Designing a minibinder for a Spirochaetota HU protein

The target is an HU family DNA-binding protein from Spirochaetota, possibly a single domain of it.

Target sequence: MTKHEIIDQITRQSGLKRREISYIVDSFLGGVLNSLDGDDKVEIRGFGVFYRTVRKSRTLYSPIAKRSLDIPARSVVLFKASKSTEREIQ

Starting binder: MSPFIQFLKPLAPLMARLFKSIKERNASTFTKKLLLAIIEVFSFTLDKYQKKNGDNSPTFKELKKQTKELKKEVEKLIKKDS

Predicted structure:
Amino acid sequence: MTKHEIIDQITRQSGLKRREISYIVDSFLGGVLNSLDGDDKVEIRGFGVFYRTVRKSRTLYSPIAKRSLDIPARSVVLFKASKSTEREIQ
Amino acid sequence: MSPFIQFLKPLAPLMARLFKSIKERNASTFTKKLLLAIIEVFSFTLDKYQKKNGDNSPTFKELKKQTKELKKEVEKLIKKDS
């Protein structure tokens, strides 16, 4: 399900203009990312938690390249879904 | 002023209009939970803004109060779906 499809669904269910829904959705996503840049977690009850973590650098040997390859450390955005979002498979 | 804060100013009336419409149409639980998530991010942003800028104007206090009340109303609406 894409951002476009989510906006369409909310537009149909709310009856507001699609442009207004798009603005709200974009503001939400921007707010999450901006808050994470400040080293804060973004917790949303009943949904989950957005957070950043550091993936450490590592060195791997490539048998194909016959040399070591360096993978740099990086900051990544992760999401942990709330347990309340789990559903049984039917 | 932060572009983030300028971006958030028009959100309060839009969120209130969205809530009213979601309630009137009895929208899906997914849509109600998404609105709650948006309100929580907005409430968090208002708290950070207040701490940094010390804004205690009656207008700002009313916005925070309305946001808290809206959050409670959406939580009640979601609970009815359970």
């Amino acid at each position: 399900m894409t951002k476009h499809e989510i906006i369409d669904q909310i537009t149909r269910q709310s009856g507001l203009k699609r442009r207004e829904i798009s603005y709200i959705v974009d503001s939400f996503l921007g707010g999450v990312l901006n808050s994470l840049d400040g080293d804060d977690k973004v917790e949303i009850r009943g949904f989950g938690v957005f957070y950043r973590t550091v993936r450490k650098s590592r060195t791997l040997y490539s048998p194909i390249a016959k040399r070591s390859l360096d993978i740099p450390a990086r900051s990544v955005v992760l999401f942990k879904a709330s347990k309340s979002t789990e559903r049984e498979i039917q | 002023m932060s572009p983030f804060i300028q971006f958030l100013k028009p959100l309060a009336p839009l969120m209130a209009r969205l809530f009213k419409s979601i309630k009137e149409r009895n929208a899906s639980t997914f849509t109600k939970k998404l609105l709650l998530a948006i309100i929580e991010v907005f409430s968090f942003t208002l708290d950070k803004y207040q701490k940094k800028n010390g804004d205690n104007s009656p207008t700002f206090k009313e916005l925070k109060k309305q946001t808290k009340e809206l959050k409670k109303e959406v939580e009640k609406l979601i609970k009815k779906d359970s």

All structures and binding effects described here are computed, and none has been measured.

1. Q: Can F7D+F30Y be regarded as beneficial for predicted engagement of the target? A: No, it is computed to be inconsequential, so the starting binder remains the running best. The swaps put an acid in a binder loop and add a hydroxyl to a ring in its second helix. Neither design can be placed reliably on the target, so there are no contacts to compare.

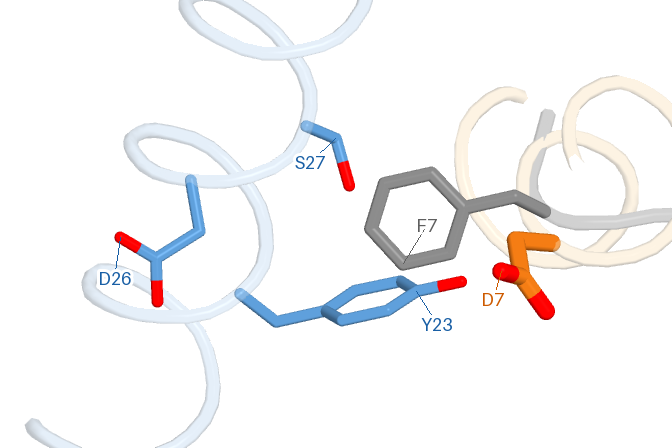
F7D near target Y23, D26 and S27, with the old side chain gray, the new one orange and target residues blue. Each close-up shows one of several predicted models, with close polar atoms joined by dashes; the description keeps to bonds found in a majority of the models.

2. Q: Is F7M+R25A+E40R predicted to make this a better binder? A: No, a worse one by prediction, and it is dropped. The binder loses a loop aromatic and a first-helix arginine, and a charge in its second helix is reversed. Its placement stays uncertain, leaving the decline unexplained.

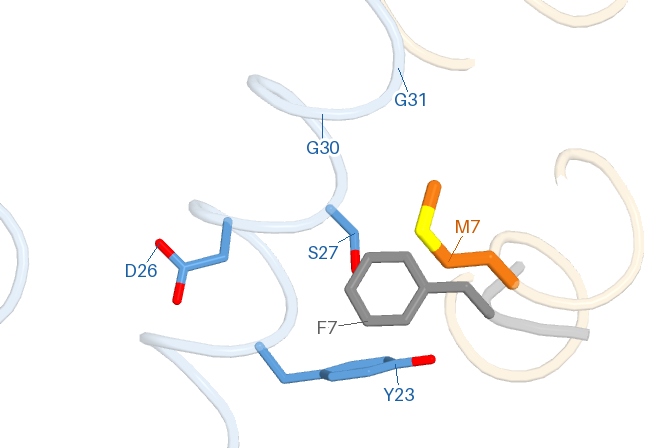
F7M with target Y23, D26, S27, G30 and G31.

3. Q: Would the E40Q variant be expected to bind less well than the running best? A: No, better binding is predicted, and the swap is kept. The binder now takes a credible position, with Q40 in its second helix hydrogen bonding to the backbone of target R45. Unlike glutamate, the neutral amide can donate hydrogen bonds as well as accept them, which may suit this target loop.

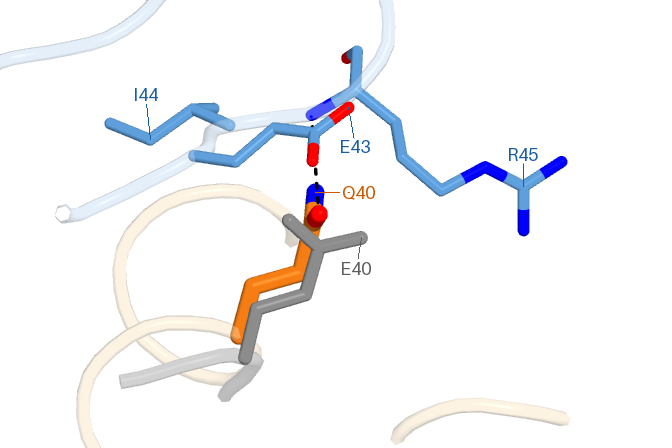
E40Q with target E43, I44 and R45.

4. Q: Does F7K+F42H cost anything in modelled binding? A: No, it gains predicted binding, and both swaps carry forward. Binder F7 lay against target Y23 and S27; K7 gives up that packing but retains the backbone hydrogen bond to Y23. Binder position 42, in the second helix, has no lasting target contact either way. The contacts do not account for the gain.

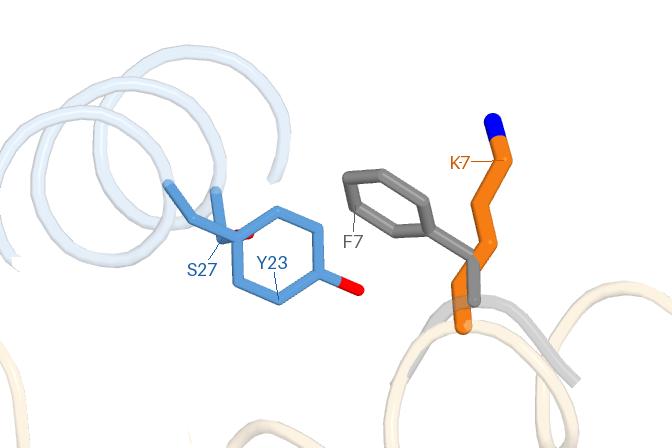
F7K with target Y23 and S27.

5. Q: Is the R17T+A27Q variant predicted to bind less well than the running best? A: Yes, far less well in the model, and it is discarded. Binder R17, in the first helix, formed a salt bridge with target E20, whereas uncharged T17 only rests on target L16. In the binder's loop, Q27 trades alanine's packing on target Q13 for a hydrogen bond to its backbone, and R25 bonds there too.

Meanwhile, binder L18 and L34 lose their packing on target I21 and I10, respectively, and binder T31 loses its hydrogen bond to Q13. The new bonds apparently cannot make up for the missing charge pair and hydrophobic fit.

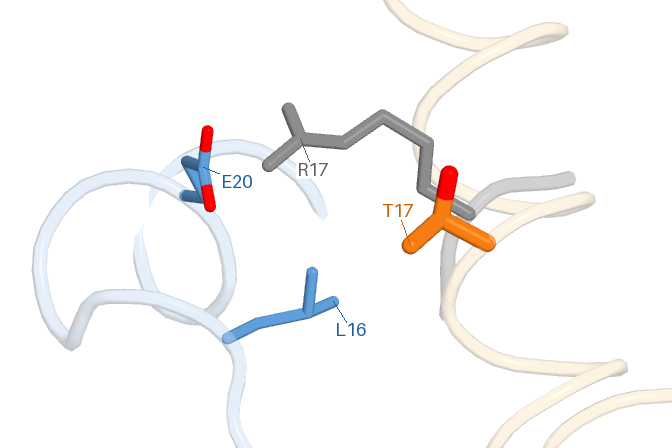
R17T with target L16 and E20.

6. Q: Assuming the L18Y+A27Y variant were built, would it beat the running best? A: Probably not; it is predicted to fall far short and is set aside. Binder L18 nestled against target I21 and I24, and A27 against target Q13. With tyrosines at both positions, the model finds no dependable placement. One or both rings may be too bulky for these close contacts.

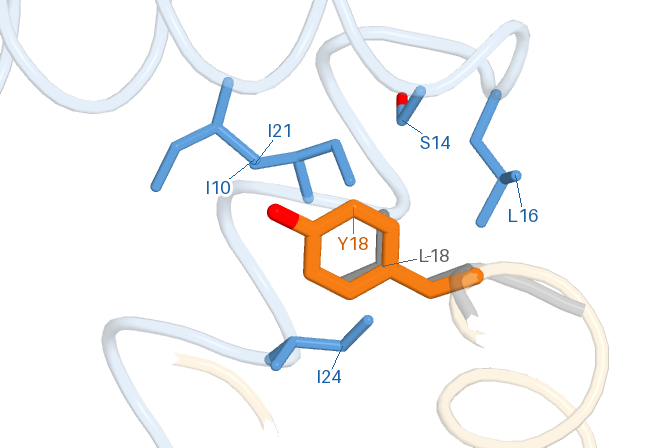
L18Y with target I10, S14, L16, I21 and I24.

7. Q: Can F19Y+F44I be regarded as beneficial? A: Yes, it is predicted to be, and it becomes the running best. Binder position 19, in the first helix, stays clear of the target. In the second helix, F44 pressed on target S35 and D40, while its smaller replacement only grazes S35, V42 and E43. Binder A37 also loses its packing on target I44. An aromatic ring may be unnecessary at this rather polar patch, but the contacts do not explain the improvement.

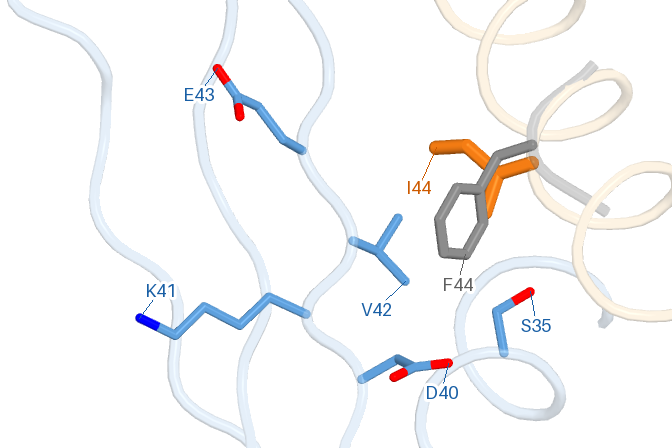
F44I with target S35, D40, K41, V42 and E43.

8. Q: Is R25K+F30L+I38A predicted to make this a better binder? A: No, it is computed to be about the same and is not kept. Binder K25 packs against target S14 as arginine did and adds a hydrogen bond to its backbone. L30 loses the ring's contact with target Q9. In the second helix, A38 still meets target F28 but no longer reaches I24, which binder M15 now touches. Binder S28 loses a hydrogen bond to target Q13, and L34 leaves target I10. Gains and losses may roughly cancel.

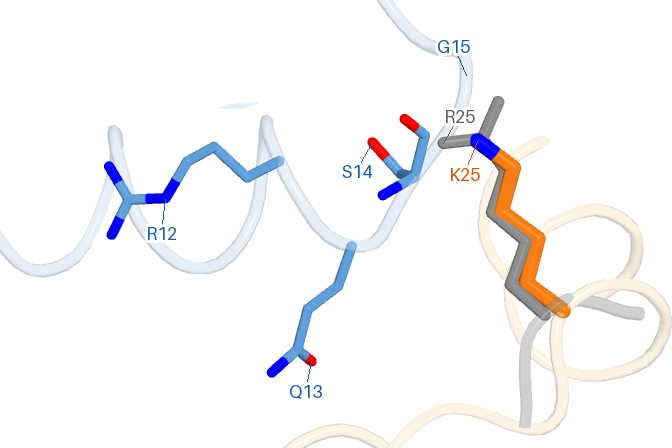
R25K with target R12, Q13, S14 and G15.

9. Q: Would the I44S+T45N variant be expected to bind less well than the running best? A: Yes, weaker binding is predicted, so the running best stands. In the binder's second helix, S44 brushes only target S35, no longer V42 or E43. Where T45 skimmed target G31 and S35, N45 packs against G31 and hydrogen bonds to its backbone and to target N34. However, binder Q40 loses its bond to the target R45 backbone, a loss that may outweigh the new polar contacts.

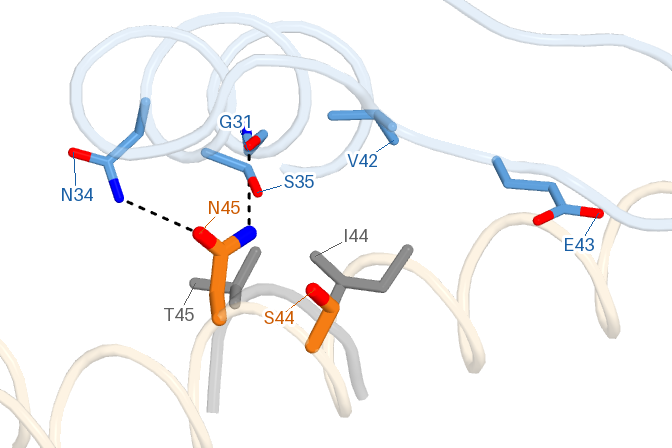
T45N and I44S with target G31, N34, S35, V42 and E43.

10. Q: Does P10V+R25Q+V41A cost anything in computed binding? A: Yes, a great deal of predicted binding is lost, and the swaps are dropped. Binder V10, in a loop, still lies against target Y23, and Q25 against target S14, though binder K7 loses its backbone bond to Y23. In the second helix, V41 filled a nonpolar patch of target F28, G31, V32 and I44, while A41 reaches only F28. Underfilling that patch is a plausible cause, although the swap is not tested alone.

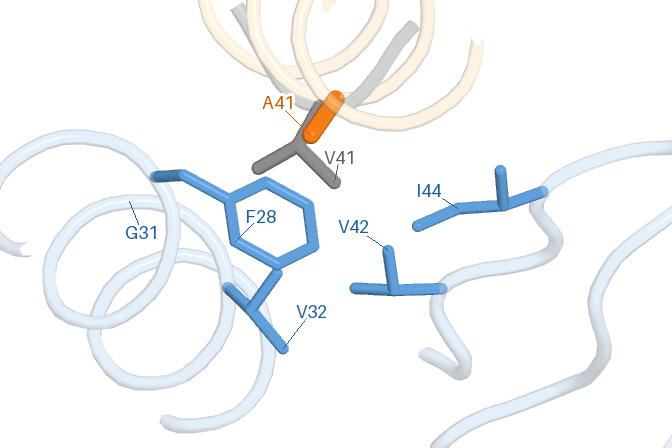
V41A with target F28, G31, V32, V42 and I44.

11. Q: Is the K7W+I38A variant predicted to bind less well than the running best? A: No, about as well in the model, and the running best is unchanged. Binder W7 keeps the backbone bond to target Y23 and restores aromatic packing on Y23 and S27. A38 again holds target F28 and loses I24, which binder M15 picks up. Binder R25 gains a bond to the target S14 backbone, and T31 packs against target I10. These additions may merely offset the smaller side chain at 38.

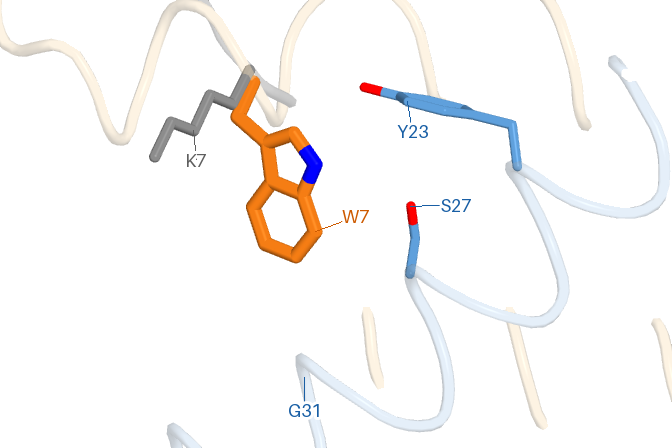
K7W with target Y23, S27 and G31.

12. Q: Assuming the A12G+S21A variant were built, would it beat the running best? A: Most likely yes, according to the prediction, and both first-helix swaps are kept. Binder position 12 makes no persistent target contact before or after. A21 gives up serine's hydrogen bond to the target S14 backbone but still packs against S14. Alanine favors helices and has no hydroxyl to strip of water, which might help, though the contribution of G12 cannot be separated.

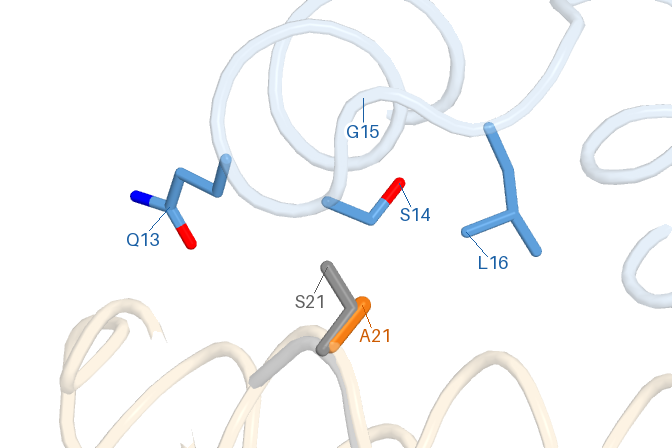
S21A with target Q13, S14, G15 and L16.

13. Q: Can R17Q+V41A be regarded as beneficial? A: No, it is predicted to be detrimental and is not adopted. Binder Q17 rests on target L16 in place of arginine's salt bridge with E20. A41 again keeps target F28 but loses G31, V32 and I44. A new hydrogen bond from binder T45 to target S35 seems insufficient compensation. Both positions also changed in earlier setbacks, suggesting that the charge and the valine's bulk matter.

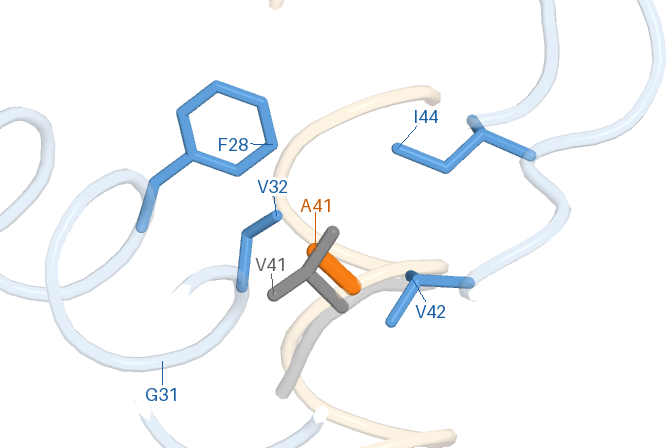
V41A with target F28, G31, V32, V42 and I44.

14. Q: Is L8K+K9M+I22L predicted to make this a better binder? A: Yes, the model says it does, and all three carry forward. None of the old residues touched the target consistently, and binder K8 does not either. Loop residue M9 now packs against target E20 and Y23 and makes a backbone hydrogen bond to Y23, while binder K7 and P10 lose their Y23 contacts. L22, in the first helix, settles against target Q13 and S14.

Binder Q40 also gains packing on target R45, and L18 loses target I21. Flexible methionine and the differently branched leucine may fit these surfaces better, but neither can be credited alone.

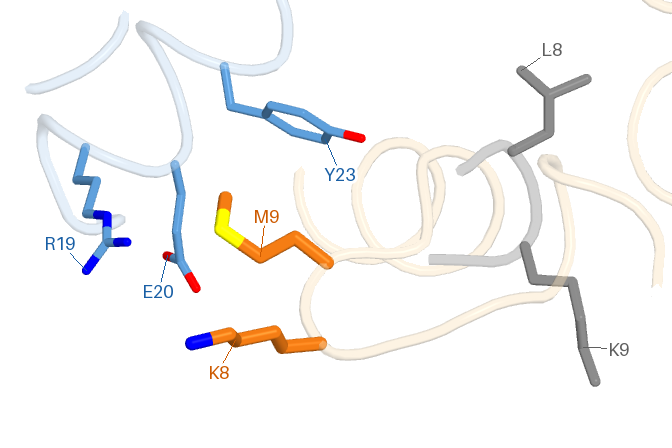
K9M and L8K with target R19, E20 and Y23, the old binder laid onto the new pose.

15. Q: Would the A37V+I44L variant be expected to bind less well than the running best? A: No, comparable binding is predicted, and it is not kept. In the binder's second helix, A37 just grazed target F28 and I44, whereas V37 packs against both and F47. Binder L44 skims target V42 and E43 but no longer S35. Binder L18 gains target L16 and I21, while Q40 loses its packing on target R45. The added hydrophobic contact brings no clear net benefit.

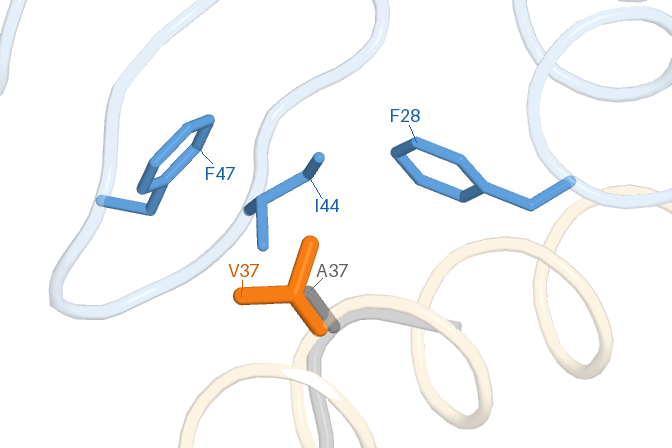
A37V with target F28, I44 and F47.

16. Q: Does S28N cost anything in modelled binding? A: No, predicted binding holds about level, and serine stays. At this binder loop position, asparagine keeps the backbone hydrogen bond to target Q13 but loses serine's side-chain bond to it. That side-chain bond therefore seems dispensable.

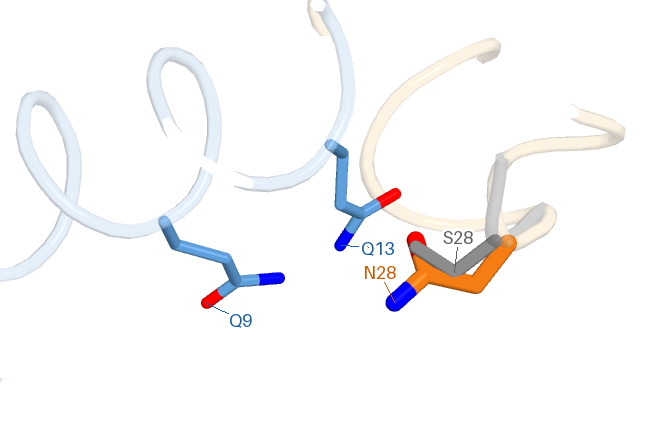
S28N with target Q9 and Q13.

17. Q: Is the M9Y+R17W+L18M variant predicted to bind less well than the running best? A: Yes, far less well by prediction, and it is discarded. Binder M9 lay against target E20 and Y23, R17 paired with E20, and L18 packed against target I10 and I24. After the swaps, no reliable placement remains. Tryptophan cannot form the salt bridge, and the new shapes may fit poorly, but their separate effects are unknown.

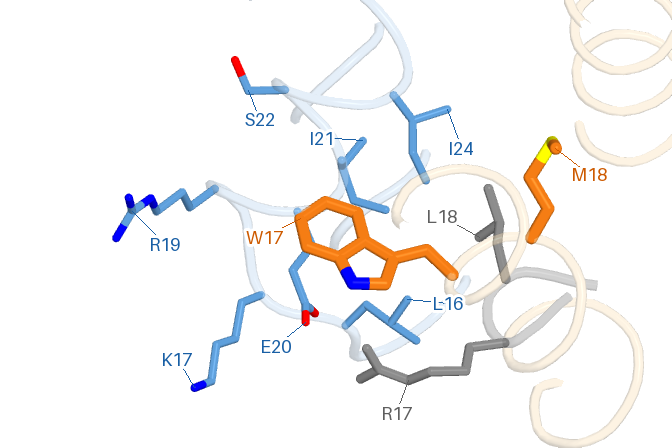
L18M and R17W with target L16, K17, R19, E20, I21, S22 and I24, the variant laid onto the earlier design's pose.

The overall best is the design from trial 14, carrying F7K+L8K+K9M+A12G+F19Y+S21A+I22L+E40Q+F42H+F44I. It is predicted to bind far better than the starting binder, with a confidently modelled interface.

Final binder: MSPFIQKKMPLGPLMARLYKALKERNASTFTKKLLLAIIQVHSITLDKYQKKNGDNSPTFKELKKQTKELKKEVEKLIKKDS

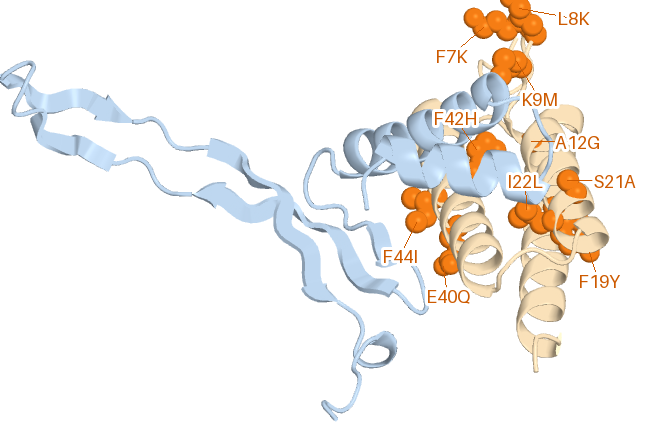
The whole final complex, with the target pale blue, the binder pale orange and side chains that differ from the start as orange spheres.

The predictions favor aliphatic side chains over the target's nonpolar surface. Binder L11, L14, L18, L34 and I38 together cover target I10, Y23, I24 and F28, while V41 fills the patch around target F28, G31, V32 and I44. Binder M9 adds packing at target E20 and Y23, and A21, L22 and A27 fit closely around target Q13 and S14.

Around this core, they favor a positive charge at binder 17 for target E20 and a neutral amide at 40 for the target R45 backbone, the only improvement traced to a single swap. Binder R25, S28 and T31 supply hydrogen bonds around target Q13, and K48 forms a salt bridge with target D40.

The modelled results argue against removing the charge at binder 17, shrinking V41, or replacing L18 or A27 with larger residues, although each was tried only alongside other swaps. They also discourage adding hydrogen bonds or bulk at the expense of existing contacts.